Biochemist: The target is a Hahella protein annotated as required for attachment to host cells, possibly just one domain of it, and the binder is a nanobody.

Target sequence: MTTWVLAADTTHARLFSCDTPKGALQELETLTHPINRLMEQKIVSDRNGGMMNGSGNHSYGEADRKKHEEVERFAKRVNERLNEGLNKKQYDKLYILSEPTFLGVLRRQMNSNVRHCVAAEVDKNLTVHPVKDIRGHLPDYL

Starting nanobody: QVQLQESGGGLVQPGGSLRLSCAASGTSYTISEMGWYRQAPGKERELVASITVYGGPNYAESVEGRFTISRDNVKNTLYLQMNSLKPEDTAMYYCRDEFYGSWGQGTQVTVSS

Here is the predicted structure of the unmutated complex.
């Protein structure tokens, strides 16, 4: 039995495996939402300037819609990776630790085969934590 | 940690029905697999039924077709509908949160004529 652990938020998804029930997590890969430097600089600039902008509601509405679309796209990539791993029989059990908004999107998109493997969902953002801390948020016996 | 409290046990005649409830409190940030277990006097605690995060049930052979496990994730409550009860179903029934490994205090079910 192999357990997978996903620690995710709207921009990063870290995937881990554990081959023994009491074992340590081994990091498999990290999926990153593609934000280039120019887009990242623009987002930071818009946040600072957008709060001072007199047309803020319309500007915030467009930015919010685009942000939701990017979150949906990233969640789709993460769910596709979970489904691929299951189809390749790389895990039998899955734990999901995710930022609450992203967890909701993942849950909505998840197919039934992956759903059957989910042992728990924890709505905490642990993506920036060391692997040892992530392991500590999971049961002793996986 | 999560705190679990069972209710709904009692004395019932063979062929009767009971509905057990297990209320969970303490934290709402985790949704996990849960189970009903039972322990008859002098026997080991055994799994009766379990249910996944998304509602997929599993049953022990001895209760399949007679018992139904369900959950309400909004109320954080686990249920066990027990129909066609037999004297062999007499036991203390416990709910368990499989993520935290926590047990409730138990509720007694007694099936006798």
């Amino acid at each position: 039995m192999t357990t997978w652990v996903l620690a995710a938020d709207t921009t990063h998804a870290r995937l881990f495996s554990c081959d023994t029930p009491k074992g340590a997590l081994q990091e498999l890969e990290t999926l990153t939402h593609p934000i280039n430097r120019l887009m990242e600089q623009k987002i930071v600039s818009d946040r600072n300037g957008g709060m001072m902008n007199g047309s803020g509601n319309h500007s915030y509405g467009e930015a919010d819609r685009k942000k939701h679309e990017e979150v949906e796209r990233f969640a789709k990539r993460v769910n596709e990776r979970l489904n691929e791993g299951l189809n390749k029989k790389q895990y039998d059990k899955l734990y999901i630790l995710s930022e609450p908004t992203f967890l909701g999107v993942l849950r909505r998109q998840m197919n039934s085969n992956v759903r059957h493997c989910v042992a728990a969902e924890v709505d905490k953002n642990l993506t920036v934590h060391p692997v040892k801390d992530i392991r500590g948020h999971l049961p002793d016996y996986l | 940690q999560v705190q679990l409290q069972e209710s709904g046990g009692g004395l019932v005649q063979p062929g009767g029905s009971l509905r057990l409830s297990c209320a969970a409190s303490g934290t709402s940030y985790t949704i996990s697999e849960m189970g009903w277990y039972r322990q008859a006097p002098g026997k080991e605690r055994e799994l009766v039924a379990s249910i996944t995060v998304y509602g997929g049930p599993n049953y022990a052979e001895s209760v399949e077709g007679r018992f139904t496990i369900s959950r309400d994730n909004v109320k954080n409550t686990l249920y066990l509908q027990m129909n066609s009860l037999k004297p062999e179903d007499t036991a203390m029934y416990y709910c368990r949160d499989e993520f935290y490994g926590s047990w409730g205090q138990g509720t007694q079910v007694t099936v006798s004529s």

How does the starting design sit?

Structural biologist: It lies along a target strand and the loop leading into it. Numbering runs sequentially along each chain, with no antibody scheme. In CDR1, the backbones of Tyr29, Ile31 and Glu33 hydrogen-bond to those of the target's Asp123, Glu121 and Ala119, much like paired strands in a sheet. CDR2's Val53 and Tyr54 gather around the target's Val118, and CDR3's Phe99 covers a largely nonpolar patch. All structures and outcomes here are model predictions, so experiments might show different effects on binding.

Biochemist: What happens with T30N/F99W as the first candidate?

Structural biologist: Thr30 rests against the target's Val122, and Phe99 against its Tyr95, Ala120, Val122, Leu138 and Pro139. The pair is strongly disfavored by the calculation, and the binder has no reliable placement. Tryptophan may be too large for that patch, or asparagine too polar beside the valine, but the effects cannot be separated.

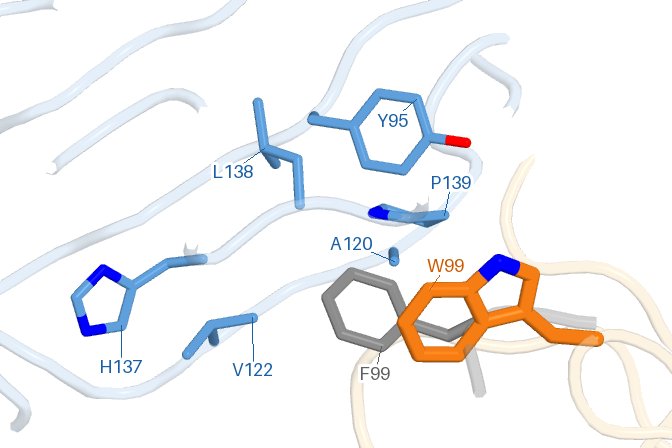
F99W is shown near the target's Tyr95, Val122 and Leu138, with the old side chain gray, the new one orange and target residues blue. Each close-up shows one of several predicted models, with close polar atoms joined by dashes; some don't hold up in repeat predictions, and the text doesn't count them.

Biochemist: How about Y29H/Y54N/F99Y?

Structural biologist: Tyr29 leans on the target's Val122 and Lys124. Tyr54 meets its Arg107, Arg115 and Val118 and hydrogen-bonds to Glu121, while Phe99 fills the nonpolar patch. This candidate is far inferior by the score, with no dependable binding mode. Asparagine lacks tyrosine's reach, and a hydroxyl at 99 may be awkward to bury, though any of the three replacements could be responsible.

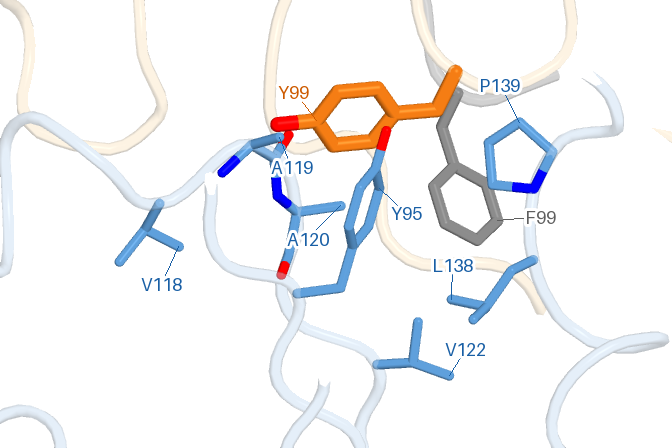
F99Y is shown with the target's Tyr95, Ala120, Val122 and Leu138.

Biochemist: What does I31R do by itself?

Structural biologist: Ile31 engages the target's Glu121 through its backbone. The replacement is predicted to stabilize the complex, and this becomes the best design so far. Arg31 keeps that hydrogen bond but sits near the target's Arg107, a like charge. The binder's Tyr29 also loses its hold on Val122 and Lys124, and Ser32 eases away from Ala120. Those changes do not explain the gain. Attraction to the acidic Glu121 is conceivable, but no salt bridge appears.

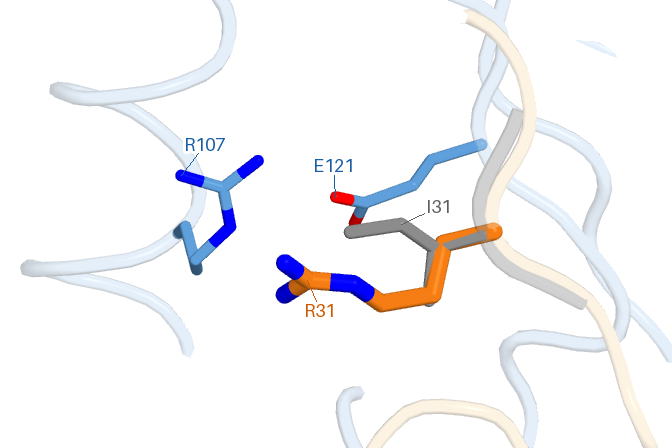
I31R is shown with the target's Arg107 and Glu121.

Biochemist: With Arg31 carried forward, what about T52W/V53W in CDR2?

Structural biologist: In this design, Thr52 touches the target's His116 and hydrogen-bonds to its backbone. Val53 pairs with the backbone of the target's Val118 and nestles against Val118, Ala120 and Glu121. The candidate underperforms badly in silico, and its position on the target is uncertain. Two indole rings probably cannot fit where the chains approach so closely.

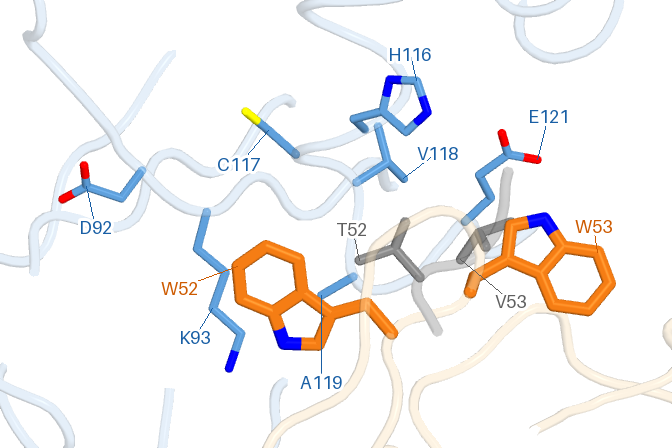
T52W/V53W is shown with the target's His116, Val118 and Glu121.

Biochemist: And T30H alone?

Structural biologist: Thr30 now only grazes the target's Glu121 and Val122. The replacement is predicted to destabilize the complex severely, leaving no trustworthy arrangement. Here the effect belongs to one position, so a light contact need not mean a tolerant site. Threonine's compact, beta-branched shape may support the strand pairing in a way histidine cannot.

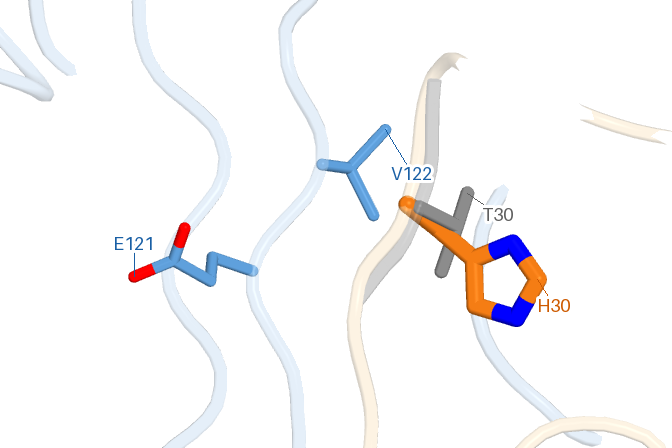
T30H is shown beside the target's Glu121 and Val122.

Biochemist: How does R31Y/Y54F fare?

Structural biologist: Arg31 pairs with the backbone of the target's Glu121. Tyr54 now hydrogen-bonds to both Arg107 and Glu121 on the target, while lying against Arg107, Arg115 and Val118. The calculation heavily disfavors this candidate and cannot place it with confidence. Phenylalanine lacks the hydroxyl for such bonds, a plausible cost, but the loss of Arg31 could matter too.

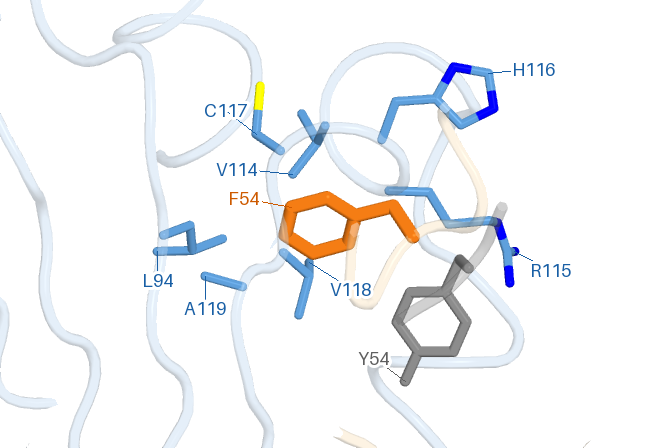
Y54F is shown near the target's Arg115, His116 and Val118.

Biochemist: What about T52P/Y54E/F99W?

Structural biologist: These replace the threonine bonded to the target's His116, the tyrosine bridging its Arg107 and Glu121, and the phenylalanine on its nonpolar patch. The result is much inferior by the score, without a settled binding mode. Proline removes a hydroxyl and constrains the backbone. Glutamate might suit the target's arginines, but could repel Glu121 and offers no ring. No single cause can be assigned.

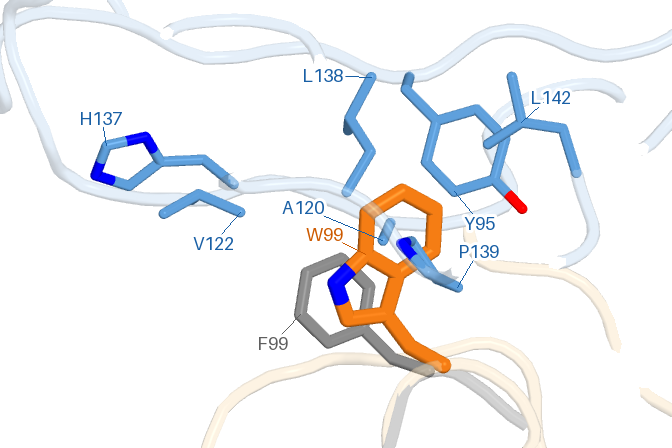
F99W is shown with the target's Tyr95, Val122, Leu138 and Pro139.

Biochemist: And S28Y/R31K/F99M?

Structural biologist: Ser28 brushes the target's Asp123, Arg31 pairs with its Glu121, and Phe99 lies among Tyr95, Val122 and their neighbors. This combination underperforms by a wide margin in silico, and no credible complex emerges. Methionine is nonpolar but may not substitute for a flat, rigid ring. The added bulk at 28 and the lysine are also suspects.

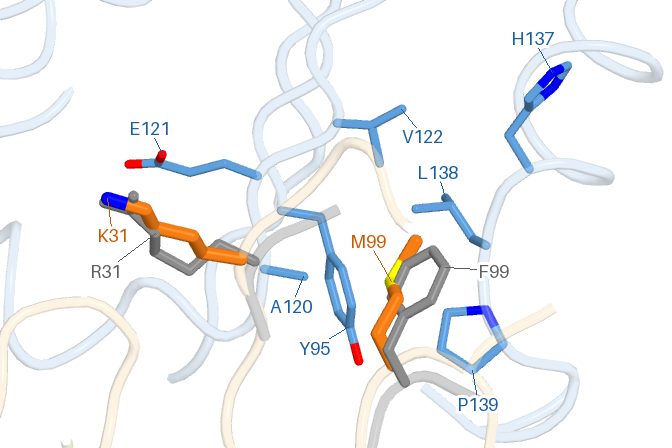
F99M and R31K are shown with the target's Tyr95, Glu121, Val122 and Leu138.

Biochemist: What if F99R is the only replacement?

Structural biologist: Phe99 touches the target's Tyr95, Ala120, Val122, Leu138 and Pro139. Arginine there is predicted to destabilize the complex greatly, and the binder loses its defined placement. This isolates position 99 as sensitive. The likely reason is that a charged group must shed water to enter a greasy site that offers little in return.

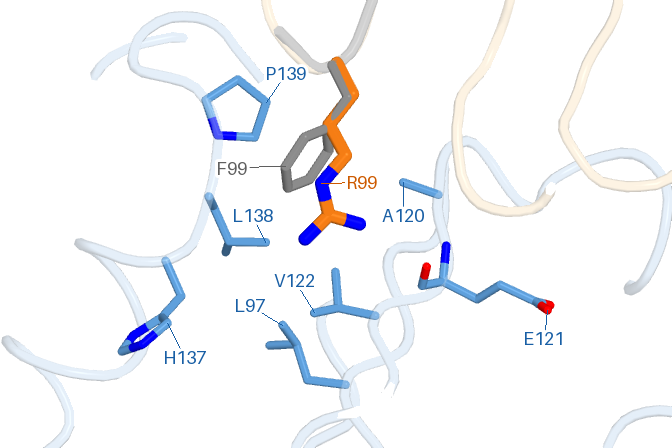
F99R is shown near the target's Ala120, Val122, Leu138 and Pro139.

Biochemist: How does T30W/S32M/V53K compare?

Structural biologist: Thr30 skims the target's Glu121 and Val122, Ser32 skims its Ala119 and Ala120, and Val53 sits snugly by Val118. The set is sharply disfavored by the calculation, with no reliable geometry to inspect. All three side chains grow, so crowding along the paired backbones is a reasonable guess. Lysine also brings charge to a mostly nonpolar spot.

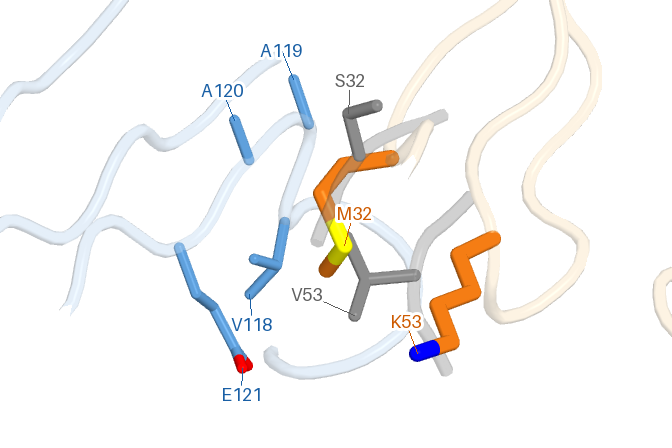
V53K and S32M are shown along the target's Val118, Ala119, Ala120 and Glu121.

Biochemist: What about R31K/S32A?

Structural biologist: Arg31 is bonded to the backbone of the target's Glu121, close to its Arg107, and Ser32 lightly meets its Ala119 and Ala120. The candidate is inferior by the score to the best design so far. Lys31 keeps the backbone bond and is no longer close to Arg107, while Ala32 settles against Ala120. Both look harmless, so the contacts do not explain the decline. Arginine may offer something beyond charge, or the serine hydroxyl may matter.

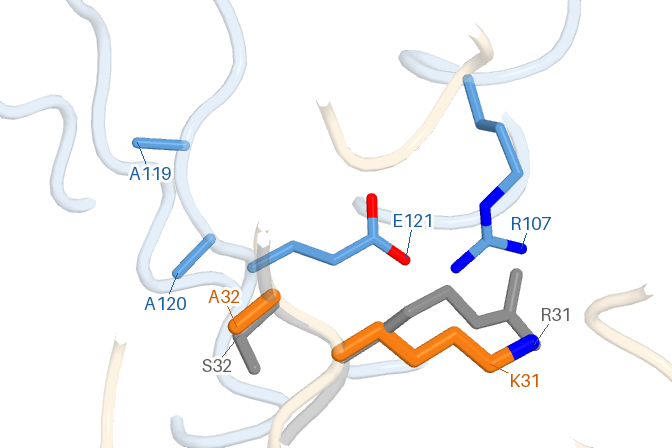
R31K/S32A is shown with the target's Arg107, Ala120 and Glu121.

Biochemist: And S32N/Y54W?

Structural biologist: Ser32 has only faint contact with the target's alanines, whereas Tyr54 bonds to its Arg107 and Glu121. This pair greatly underperforms in silico, and the binding mode is unresolved. Tryptophan remains aromatic but is wider and cannot reproduce the hydroxyl's bonding. Asparagine at 32 could also contribute.

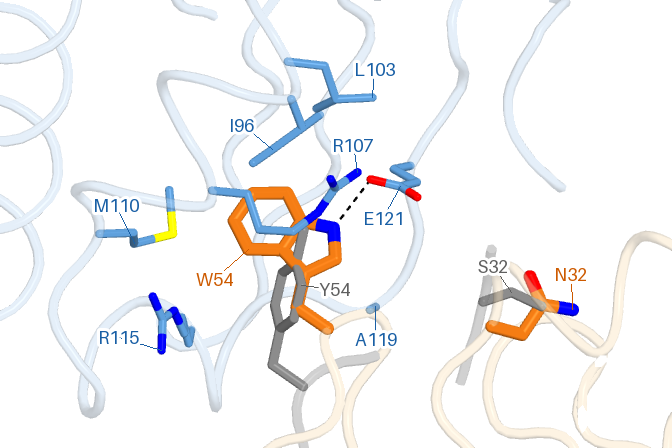
Y54W and S32N are shown with the target's Arg107, Arg115, Ala119 and Glu121.

Biochemist: What happens with Y29S/T30V?

Structural biologist: Tyr29 at this point holds the target's Asp123 through its backbone only, and Thr30 just reaches Glu121 and Val122. The pair is favored by the calculation and becomes the best design so far. Ser29 preserves the backbone bond, suggesting the ring is dispensable, and Val30 makes firmer contact with the target's Val122. Valine keeps threonine's branched shape with a methyl in place of the hydroxyl. That preference would fit the poor showing of candidates with asparagine, histidine or tryptophan here, although the credit cannot be split between 29 and 30.

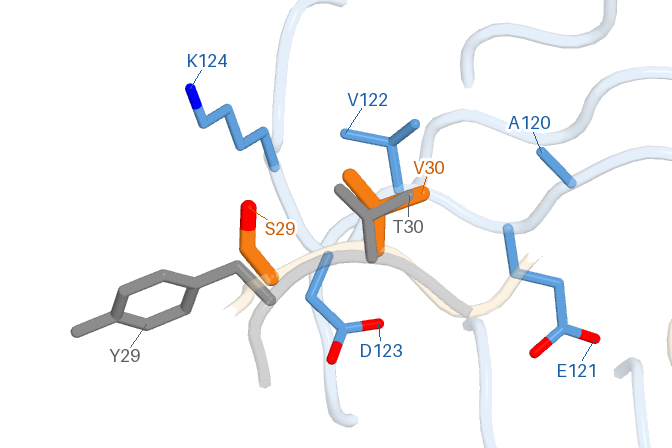
Y29S/T30V is shown with the target's Glu121, Val122, Asp123 and Lys124.

Biochemist: Keeping Ser29, Val30 and Arg31, what does V53H/G55L/G56L do?

Structural biologist: Val53 pairs with the backbone of the target's Val118 and touches Val118 and Ala120. Both glycines sit at the fringe of its His116. The candidate is predicted to destabilize the complex. His53 and Leu55 make no lasting contact, while Leu56 meets the target's Arg115 and His116. The binder's Arg31 gains salt bridges to Glu121 and Asp123, but Thr52 loses His116, hydrogen bond included, and Glu33 no longer presses against Ala119. The new salt bridges apparently do not make up for dislodging CDR2.

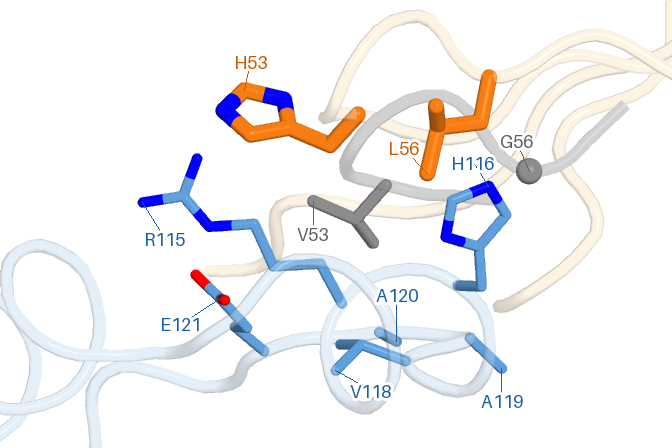
V53H and G56L are shown with the target's Arg115, His116, Val118 and Ala120.

Biochemist: How about E33M/M34K/Y100F?

Structural biologist: Glu33 lies against the target's Ala119 and bonds to its backbone, while Met34 and Tyr100 have no persistent contact with the target. This candidate outperforms the best design so far in silico and takes its place. Met33 keeps the same contacts, and Lys34 and Phe100 also stay off the interface. An uncharged methionine may suit the alanine better than glutamate does, but the unchanged contacts leave the cause open, and the other replacements could act through the nanobody's own structure.

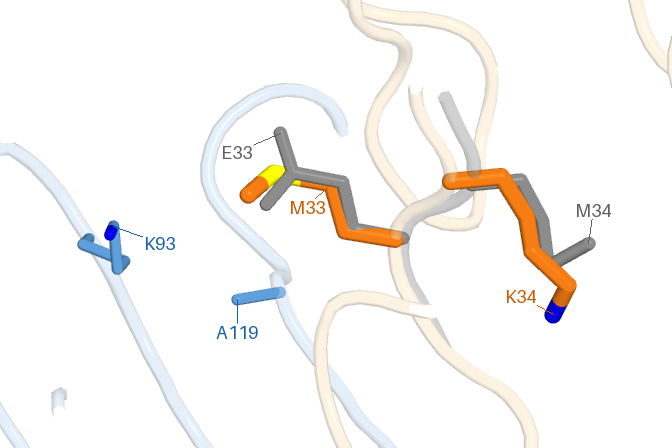
E33M and M34K are shown with the target's Lys93 and Ala119.

Biochemist: Which design comes out best overall?

Structural biologist: That one, carrying Y29S/T30V/I31R/E33M/M34K/Y100F. It is far superior by the score to the starting design, and its interface is predicted with confidence.

Final nanobody: QVQLQESGGGLVQPGGSLRLSCAASGTSSVRSMKGWYRQAPGKERELVASITVYGGPNYAESVEGRFTISRDNVKNTLYLQMNSLKPEDTAMYYCRDEFFGSWGQGTQVTVSS

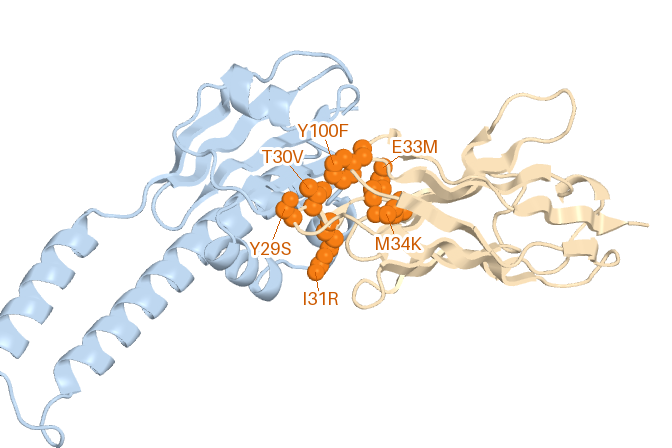
The whole final complex is shown with the target pale blue, the binder pale orange and side chains that differ from the start as orange spheres.

Biochemist: So what does this target want from a binder?

Structural biologist: The predictions favor backbone pairing, with binder positions 29, 31, 33 and 53 bonded to the target's Asp123, Glu121, Ala119 and Val118. Along CDR1, they favor a compact, branched residue at 30 against the target's Val122, and arginine at 31 for reasons that remain unclear. Serine serves at 29 and methionine at 33, though neither is assessed alone.

In CDR2, they favor keeping Thr52 by the target's His116, Val53 against its Val118 and Ala120, and Tyr54 with its hydroxyl bridging Arg107 and Glu121. That evidence comes from combined replacements. In CDR3, they favor Phe99 on the nonpolar patch, since every candidate replacing it fares far worse. The clearest things to avoid are arginine at 99 and histidine at 30. More tentatively, the predictions argue against extra bulk at 32, 52 and 53, and against trading CDR2's close fit for salt bridges.